Student: The target is a DUF402 domain-containing protein from Chloroflexota.

Its sequence: MTTITVRKLDHAGRQIIAYPGRVLRRGDSVIMLRTGWNRDALDLGYVLFEPSDRWTEHFYSDRWYNIFEIHTSDDRLKGWYCNITRPAHISDDEVSAEDLALDLWVAPDGRMRVLDEEEFAALPLSPAECQAALDGLAELQAMVRQKTPPFDVRGSDE

The starting minibinder: GYRPTLRIKFDRERGIAYFEINYRDLDSDDDDSYSVRGYVRYPKGVTRKAVKLLLAFLLFFFRRR

The two are predicted to dock like this:
């Protein structure tokens, strides 16, 4: 199985963290990775990330977001964590993208929470980049409402 | 057994992240737990998401020495 490096960058291209991901699938403009939470459990209030959780991370070279689908070790859906980013650079051995601070949390029942709008508003983005980021957020929200993959997986929701 | 859980609260105006690590006994029917608390200062321009990620990473690794 192929393992590559994910590099999460800030808006200026400086690396925040890097971590390994196992390649599940490659397409022309998308890569899907298996990762985990290799830290202490983090209680965000609206979700608890745990070391045993399994993460499926979708990165796109032509969209202004990624989508991280999170399950418990016994395959119960916790929800989706979606980051607004510049389109990812995807190569044979790494994936990187500039994080733009803005996030969308999606609970298993489809309820949504937009995060860190204040940090996003403070970033020195051009009007075109700001609009592309906001269009990406709107696209994510539409996909959730329409149950477009990867949001078509619902635990007990029917 | 026990499992540490991290919570973080921010004072954005002062650039301070307060953290609490709660240790809960998973094998006890009693609600026994205790907490360790601290804080870090973080520079202007570092997002709260980045602080959460870095703090969770650093606290985890230092205990696993």

What is the site like?

Tutor: The binder's first strand pairs with a target strand at Ala41 to Asp43. Its helix runs from the target's acidic Asp99, Asp103, Asp116 and Glu119, across Ile16 and Trp37, to a loop bearing Arg39 and Asp40. The complexes are models and the outcomes are predicted from them, with nothing measured.

Student: What does R48K + F57D do? In the binder's helix, Arg48 forms salt bridges with target Asp116, Glu118 and Glu119, while Phe57 grazes target Arg39.

Tutor: Predicted affinity increases sharply, and this variant becomes the incumbent, the design that further substitutions build on. Lys48 keeps the Asp116 bridge and a backbone hydrogen bond to Glu119. Asp57 forms a salt bridge with target Arg39, a plausible source of the gain, though the substitutions are not separated.

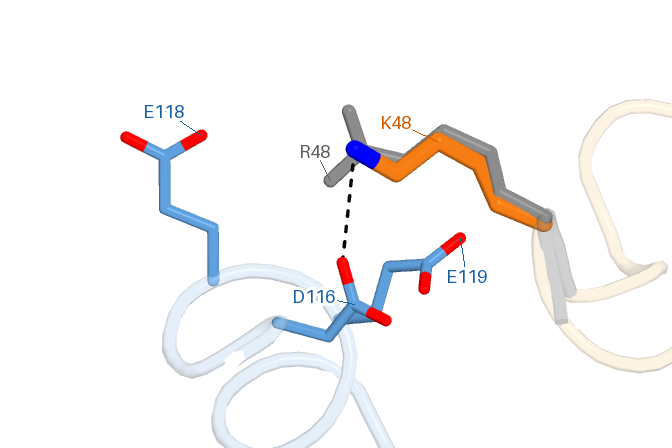
R48K beside target Asp116, Glu118 and Glu119, with the old side chain gray, the new one orange and target residues blue. The close-ups each come from a single predicted structure, whose polar contacts are dashed; the text follows the consensus of the predictions, so the two can differ.

Student: And L53Y + F60H? On the same helix, Leu53 rests against target Lys8, Ile17 and Trp37, and Phe60 against target Arg39.

Tutor: Predicted affinity is essentially unchanged, so the incumbent stays. Tyr53 also reaches target Ile16 and Arg39, and His60 still meets Arg39. Binder Leu54 loses its contact with Ile16, perhaps offsetting the additions.

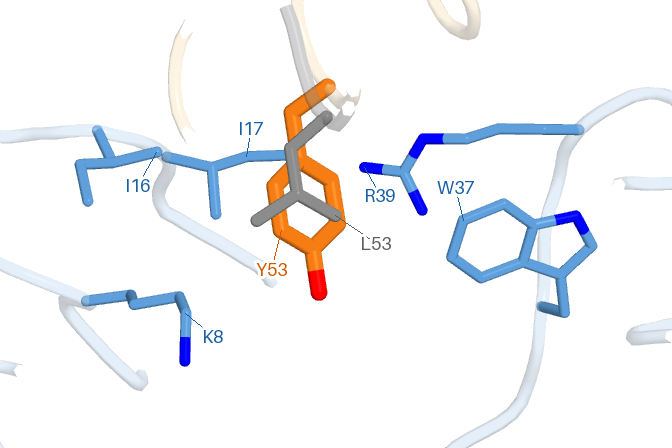
L53Y with target Lys8, Ile16, Ile17, Trp37 and Arg39.

Student: What about R7Y + T47R + A56E? The binder's Arg7 pairs with target Asp43, its Thr47 brushes Ala101 and Glu119, and its Ala56 brushes Arg39.

Tutor: Predicted affinity decreases steeply, and no reliable binding pose emerges. Losing the Arg7 salt bridge may contribute, but there are no new contacts to judge by.

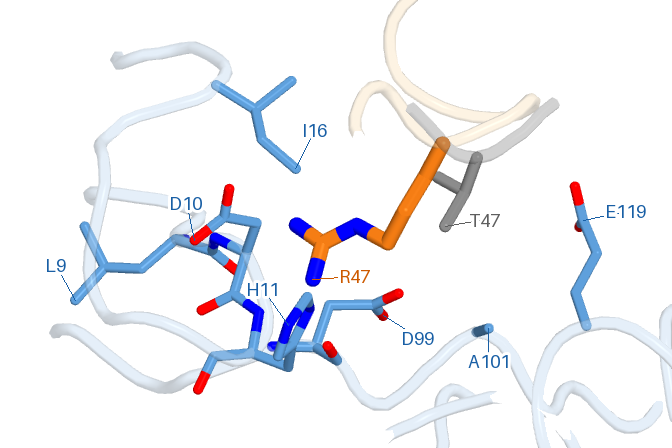
T47R, overlaid on the incumbent's pose, near target Asp99, Ala101 and Glu119.

Student: How does E13K + K48R + D57Y fare? Binder Glu13 has no lasting contact, while Lys48 and Asp57 bridge to target Asp116 and Arg39.

Tutor: There is a large decrease in predicted affinity. Arg48 adds a salt bridge to target Glu119, but Tyr57 hardly reaches Arg39. The lost charge pair at binder position 57 is a likely cost.

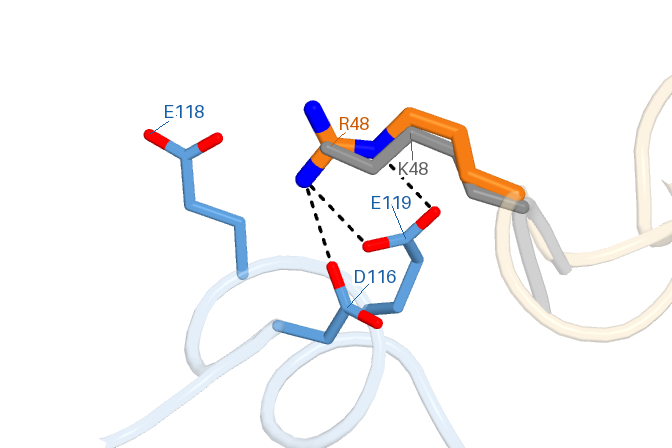
K48R with target Asp116, Glu118 and Glu119.

Student: And L26I + D57Y + F60H? Leu26 sits in a binder loop without steady contact, while Asp57 and Phe60 both meet target Arg39.

Tutor: Predicted affinity decreases. His60 gains a hydrogen bond to target Asp40, but Tyr57 again gives up the salt bridge. Since F60H is tolerated alongside L53Y, suspicion falls on D57Y.

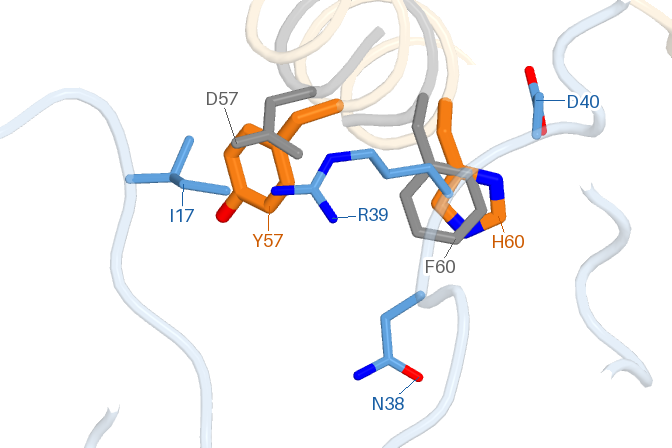
F60H and D57Y with target Asn38, Arg39 and Asp40.

Student: What of K49T + D57N? Binder Lys49 bridges to target Asp99 and Asp103 and hydrogen-bonds to Asn83, while binder Asp57 holds Arg39.

Tutor: Predicted affinity decreases greatly, and the binder cannot be placed with confidence. Both replacements are neutral, so two charged anchors probably disappear together.

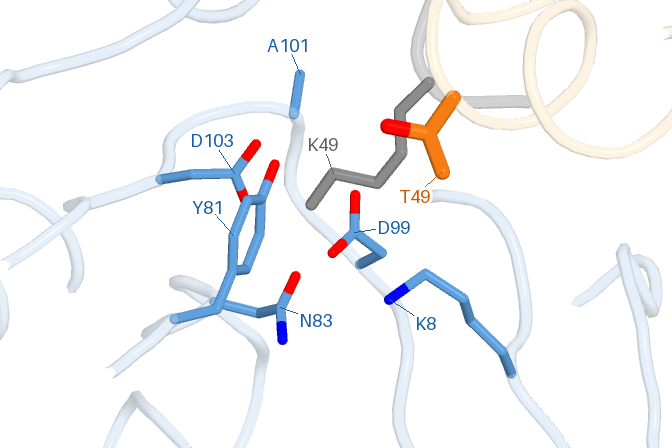
K49T, overlaid on the incumbent's pose, with target Asn83, Asp99 and Asp103.

Student: How about I8V + D57S + F60L? Ile8, on the binder's strand, grazes target Leu42, and the other two lie against target Arg39.

Tutor: This variant decreases predicted affinity. Val8 has no steady contact, Ser57 hydrogen-bonds to target Arg39, and binder Leu60 and Ala56 gain backbone hydrogen bonds with target Asp40. These neutral interactions apparently cannot replace the salt bridge.

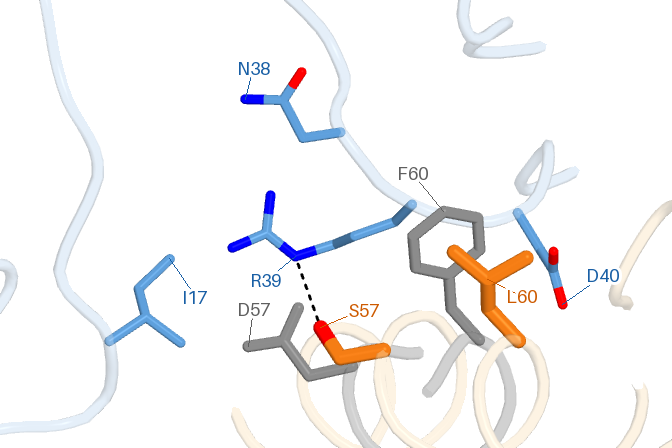
F60L and D57S with target Asn38, Arg39 and Asp40.

Student: And K49E + L53F + D57H? The binder's Lys49 pairs with target Asp99 and Asp103, its Leu53 covers Lys8, Ile17 and Trp37, and its Asp57 pairs with Arg39.

Tutor: Predicted affinity decreases sharply, with no trustworthy pose. Glu49 would bring a negative charge to the target's aspartates, so repulsion is plausible, compounded by losing Asp57.

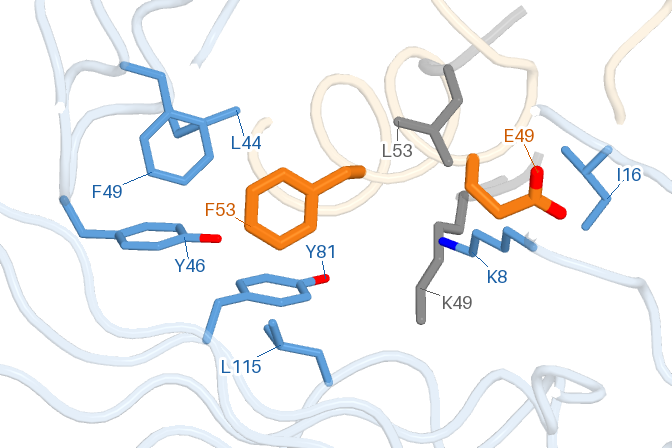
K49E and L53F with target Lys8, Ile16, Leu44 and Tyr81.

Student: What happens with T5F + R7Q + L53V? Binder Thr5 and Arg7 meet target Ala41 and Asp43, and Leu53 lies on the patch around target Trp37.

Tutor: A large decrease in predicted affinity follows, and the pose is uncertain. Glutamine lacks arginine's charge, and valine is shorter than leucine and less suited to helices, but any of the three could be responsible.

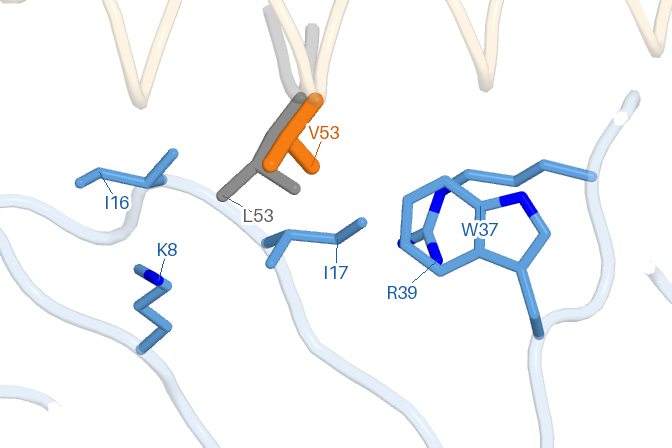
L53V with target Lys8, Ile17 and Trp37.

Student: And L6I + I8V + L54G? Binder Leu6 makes backbone hydrogen bonds with target Ala41 and Asp43 and leans on Leu42, which binder Ile8 grazes. Leu54 touches target Ile16.

Tutor: Predicted affinity decreases markedly. Ile6 preserves the strand pairing, but Val8 and Gly54 make no steady contact. Glycine removes packing and may also destabilize the helix.

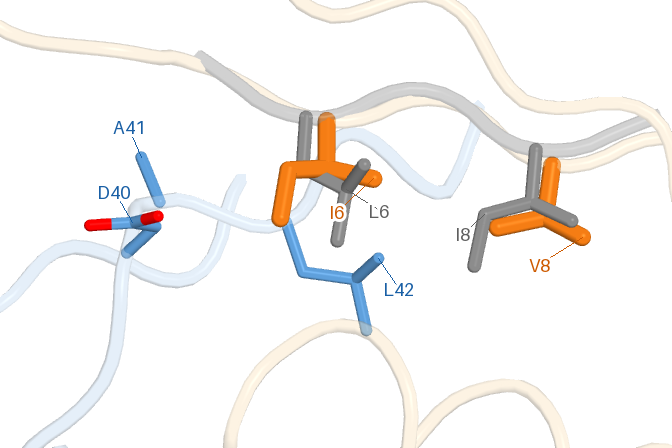
L6I and I8V with target Asp40, Ala41 and Leu42.

Student: What about R3S + D25S + G45D? Binder Arg3 skims target Glu50 and Pro51, while the binder's Asp25 and Gly45 have no lasting contact.

Tutor: Predicted affinity increases, making this the incumbent. Neither serine engages the target, but Asp45, in the loop before the helix, forms a salt bridge with target Arg14. That new charge pair is the likeliest explanation.

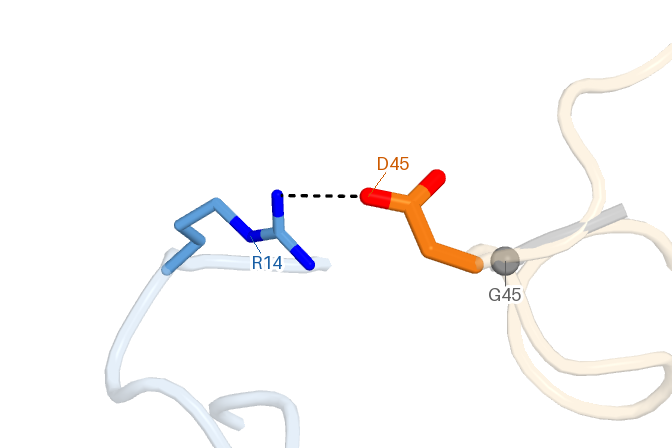
G45D with target Arg14.

Student: How does T5N + L6F do? Binder Thr5 rests on target Ala41, and Leu6 on target Leu42 within the paired strands.

Tutor: Predicted affinity decreases steeply. Phe6 keeps the backbone bonds and the Leu42 contact, while Asn5 only skims the target. Looser packing at position 5 or an awkward ring at 6 might matter, but the contacts hardly explain so large a loss.

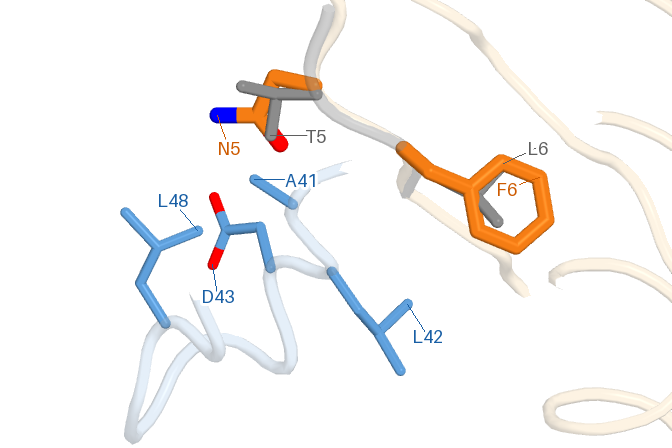
L6F and T5N with target Ala41, Leu42, Asp43 and Leu48.

Student: And K48I + K49N + D57E? The binder's two lysines bridge to target Asp116, Asp99 and Asp103, and its Asp57 to Arg39.

Tutor: The variant greatly decreases predicted affinity and has no dependable pose. Removing both positive charges from the acidic patch is the probable cause, so this says little about glutamate at 57.

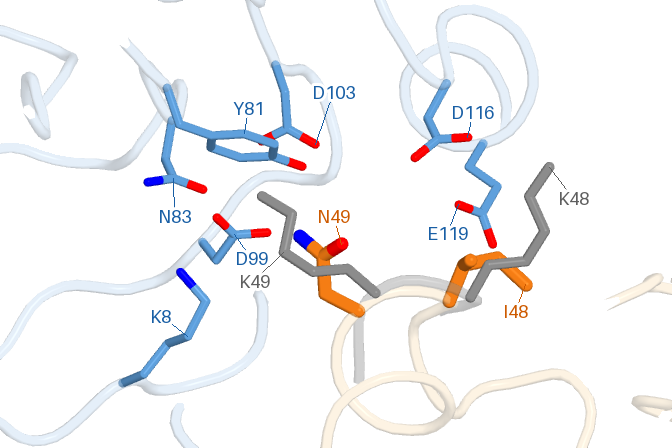
K49N and K48I, overlaid on the incumbent's pose, with target Asp99, Asp103, Asp116 and Glu119.

Student: What of L53Y + A56L + R63H? Binder Leu53 now touches target Lys8, Ile16, Ile17 and Trp37. Ala56 scarcely reaches target Trp37 and Arg39, and Arg63 bridges to target Asp40.

Tutor: Predicted affinity increases, and this variant takes over as incumbent. Tyr53 keeps the same partners, His63 hydrogen-bonds to Asp40, and Leu56 settles against target Trp37, Arg39 and Leu42. Since L53Y brings no gain alongside F60H, leucine filling space left by alanine seems the best explanation, though it is not isolated.

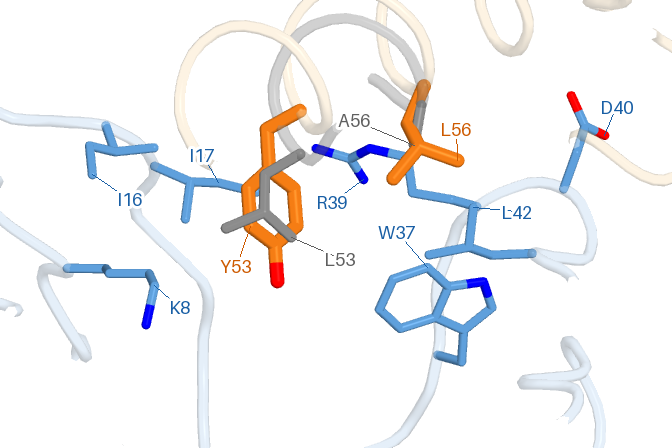
L53Y and A56L with target Lys8, Ile16, Trp37, Arg39 and Leu42.

Student: And L6I + L56Y + L59R? Binder Leu6 and Leu56 share target Leu42, Leu56 also meets Trp37 and Arg39, and binder Leu59 grazes Asp40.

Tutor: Predicted affinity decreases sharply. Ile6 loses its packing against Leu42, and Arg59 finds no steady partner. Tyr56 keeps its neighbors, but binder Tyr53 loses target Trp37 and the Asp57 salt bridge breaks, suggesting that the larger ring crowds the patch.

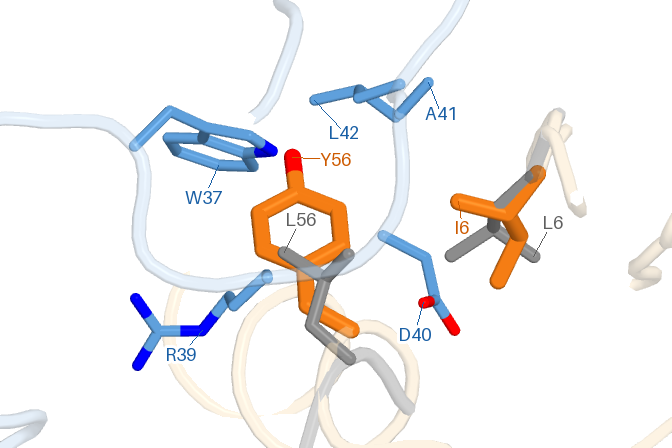
L56Y and L6I with target Trp37, Arg39 and Leu42.

Student: How about T5Y + I8E + K48R? Binder Thr5 lies against target Ala41 and Asp43, Ile8 has no steady contact, and Lys48 holds target Asp116 and Glu119.

Tutor: Predicted affinity decreases heavily, leaving no convincing pose. Tyrosine may be too bulky for the paired strands, or glutamate may disturb the binder's fold, but the cause is unresolved.

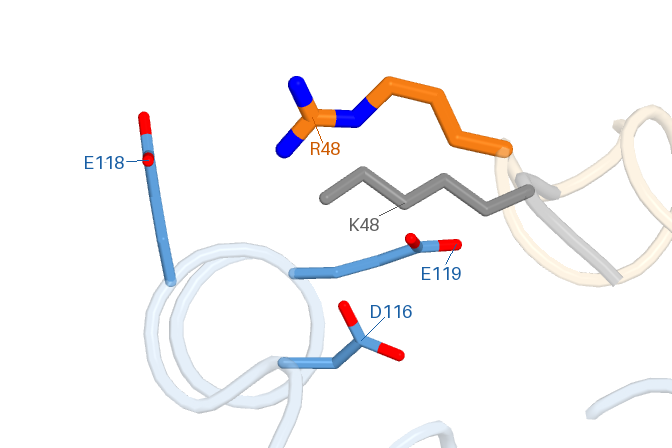
K48R beside target Asp116, Glu118 and Glu119.

Student: And G15K + S28P + H63N? Of these binder residues, only His63 has a steady partner, target Asp40.

Tutor: Predicted affinity holds about level, and the incumbent remains. Asn63 only brushes Asp40, while binder Leu59 now rests against it. The hydrogen bond seems dispensable, or else compensated.

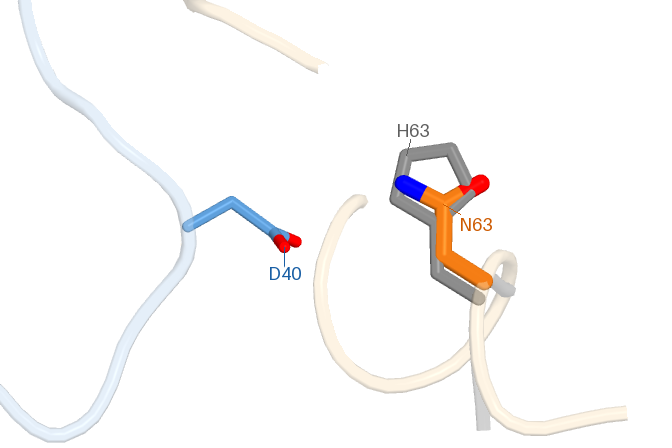
H63N with target Asp40.

Student: What does S28P + F60H do? Ser28 is in a binder loop without lasting contact, and Phe60 leans on target Arg39.

Tutor: There is no appreciable change in predicted affinity, so neither substitution is kept. Pro28 makes no steady contact, and His60 just skims target Asn38, Arg39 and Asp40. The packing of Phe60 probably contributes little.

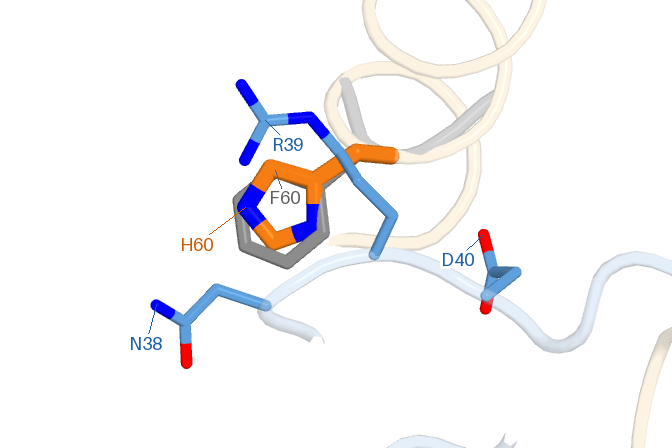
F60H with target Asn38, Arg39 and Asp40.

Student: Which design is best overall?

Tutor: The incumbent carrying R3S + D25S + G45D + R48K + L53Y + A56L + F57D + R63H. Its predicted affinity is far above the starting design's, and its interface is modeled with confidence.

Its sequence: GYSPTLRIKFDRERGIAYFEINYRSLDSDDDDSYSVRGYVRYPKDVTKKAVKYLLLDLLFFFHRR

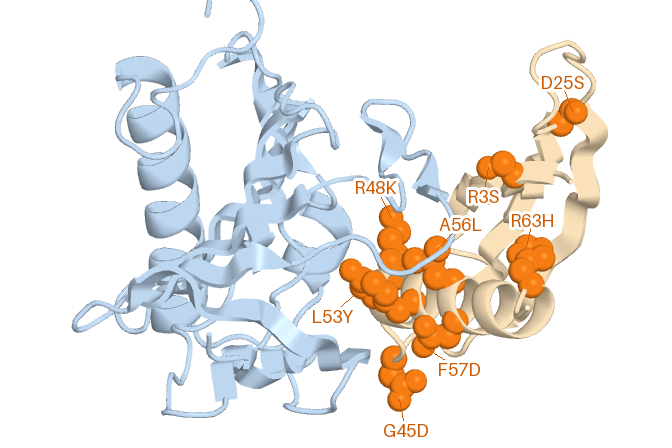
The whole final complex, with the target pale blue, the binder pale orange and side chains that differ from the start as orange spheres.

Student: So what does this target want from a binder?

Tutor: The predictions favor a helix with matched charges on either side of a packed middle, although the substitutions come in groups and individual roles are inferred. Lysines at binder positions 48 and 49 face target Asp116, Asp99 and Asp103, while aspartate at 57 pairs with target Arg39. Another aspartate at 45 meets target Arg14, through a backbone hydrogen bond in the final model.

In the middle, they favor leucine at binder position 56 against target Trp37 and Leu42, with tyrosine or leucine at 53. On the binder's strand, they favor keeping Thr5, Leu6 and Arg7 along target Ala41 to Asp43. Binder positions 60 and 63 appear more forgiving.

The changes to avoid are those that accompany decreases in predicted affinity: neutralizing or reversing Lys49, replacing Asp57, altering the paired strand, putting glycine at 54, and enlarging position 56 to tyrosine.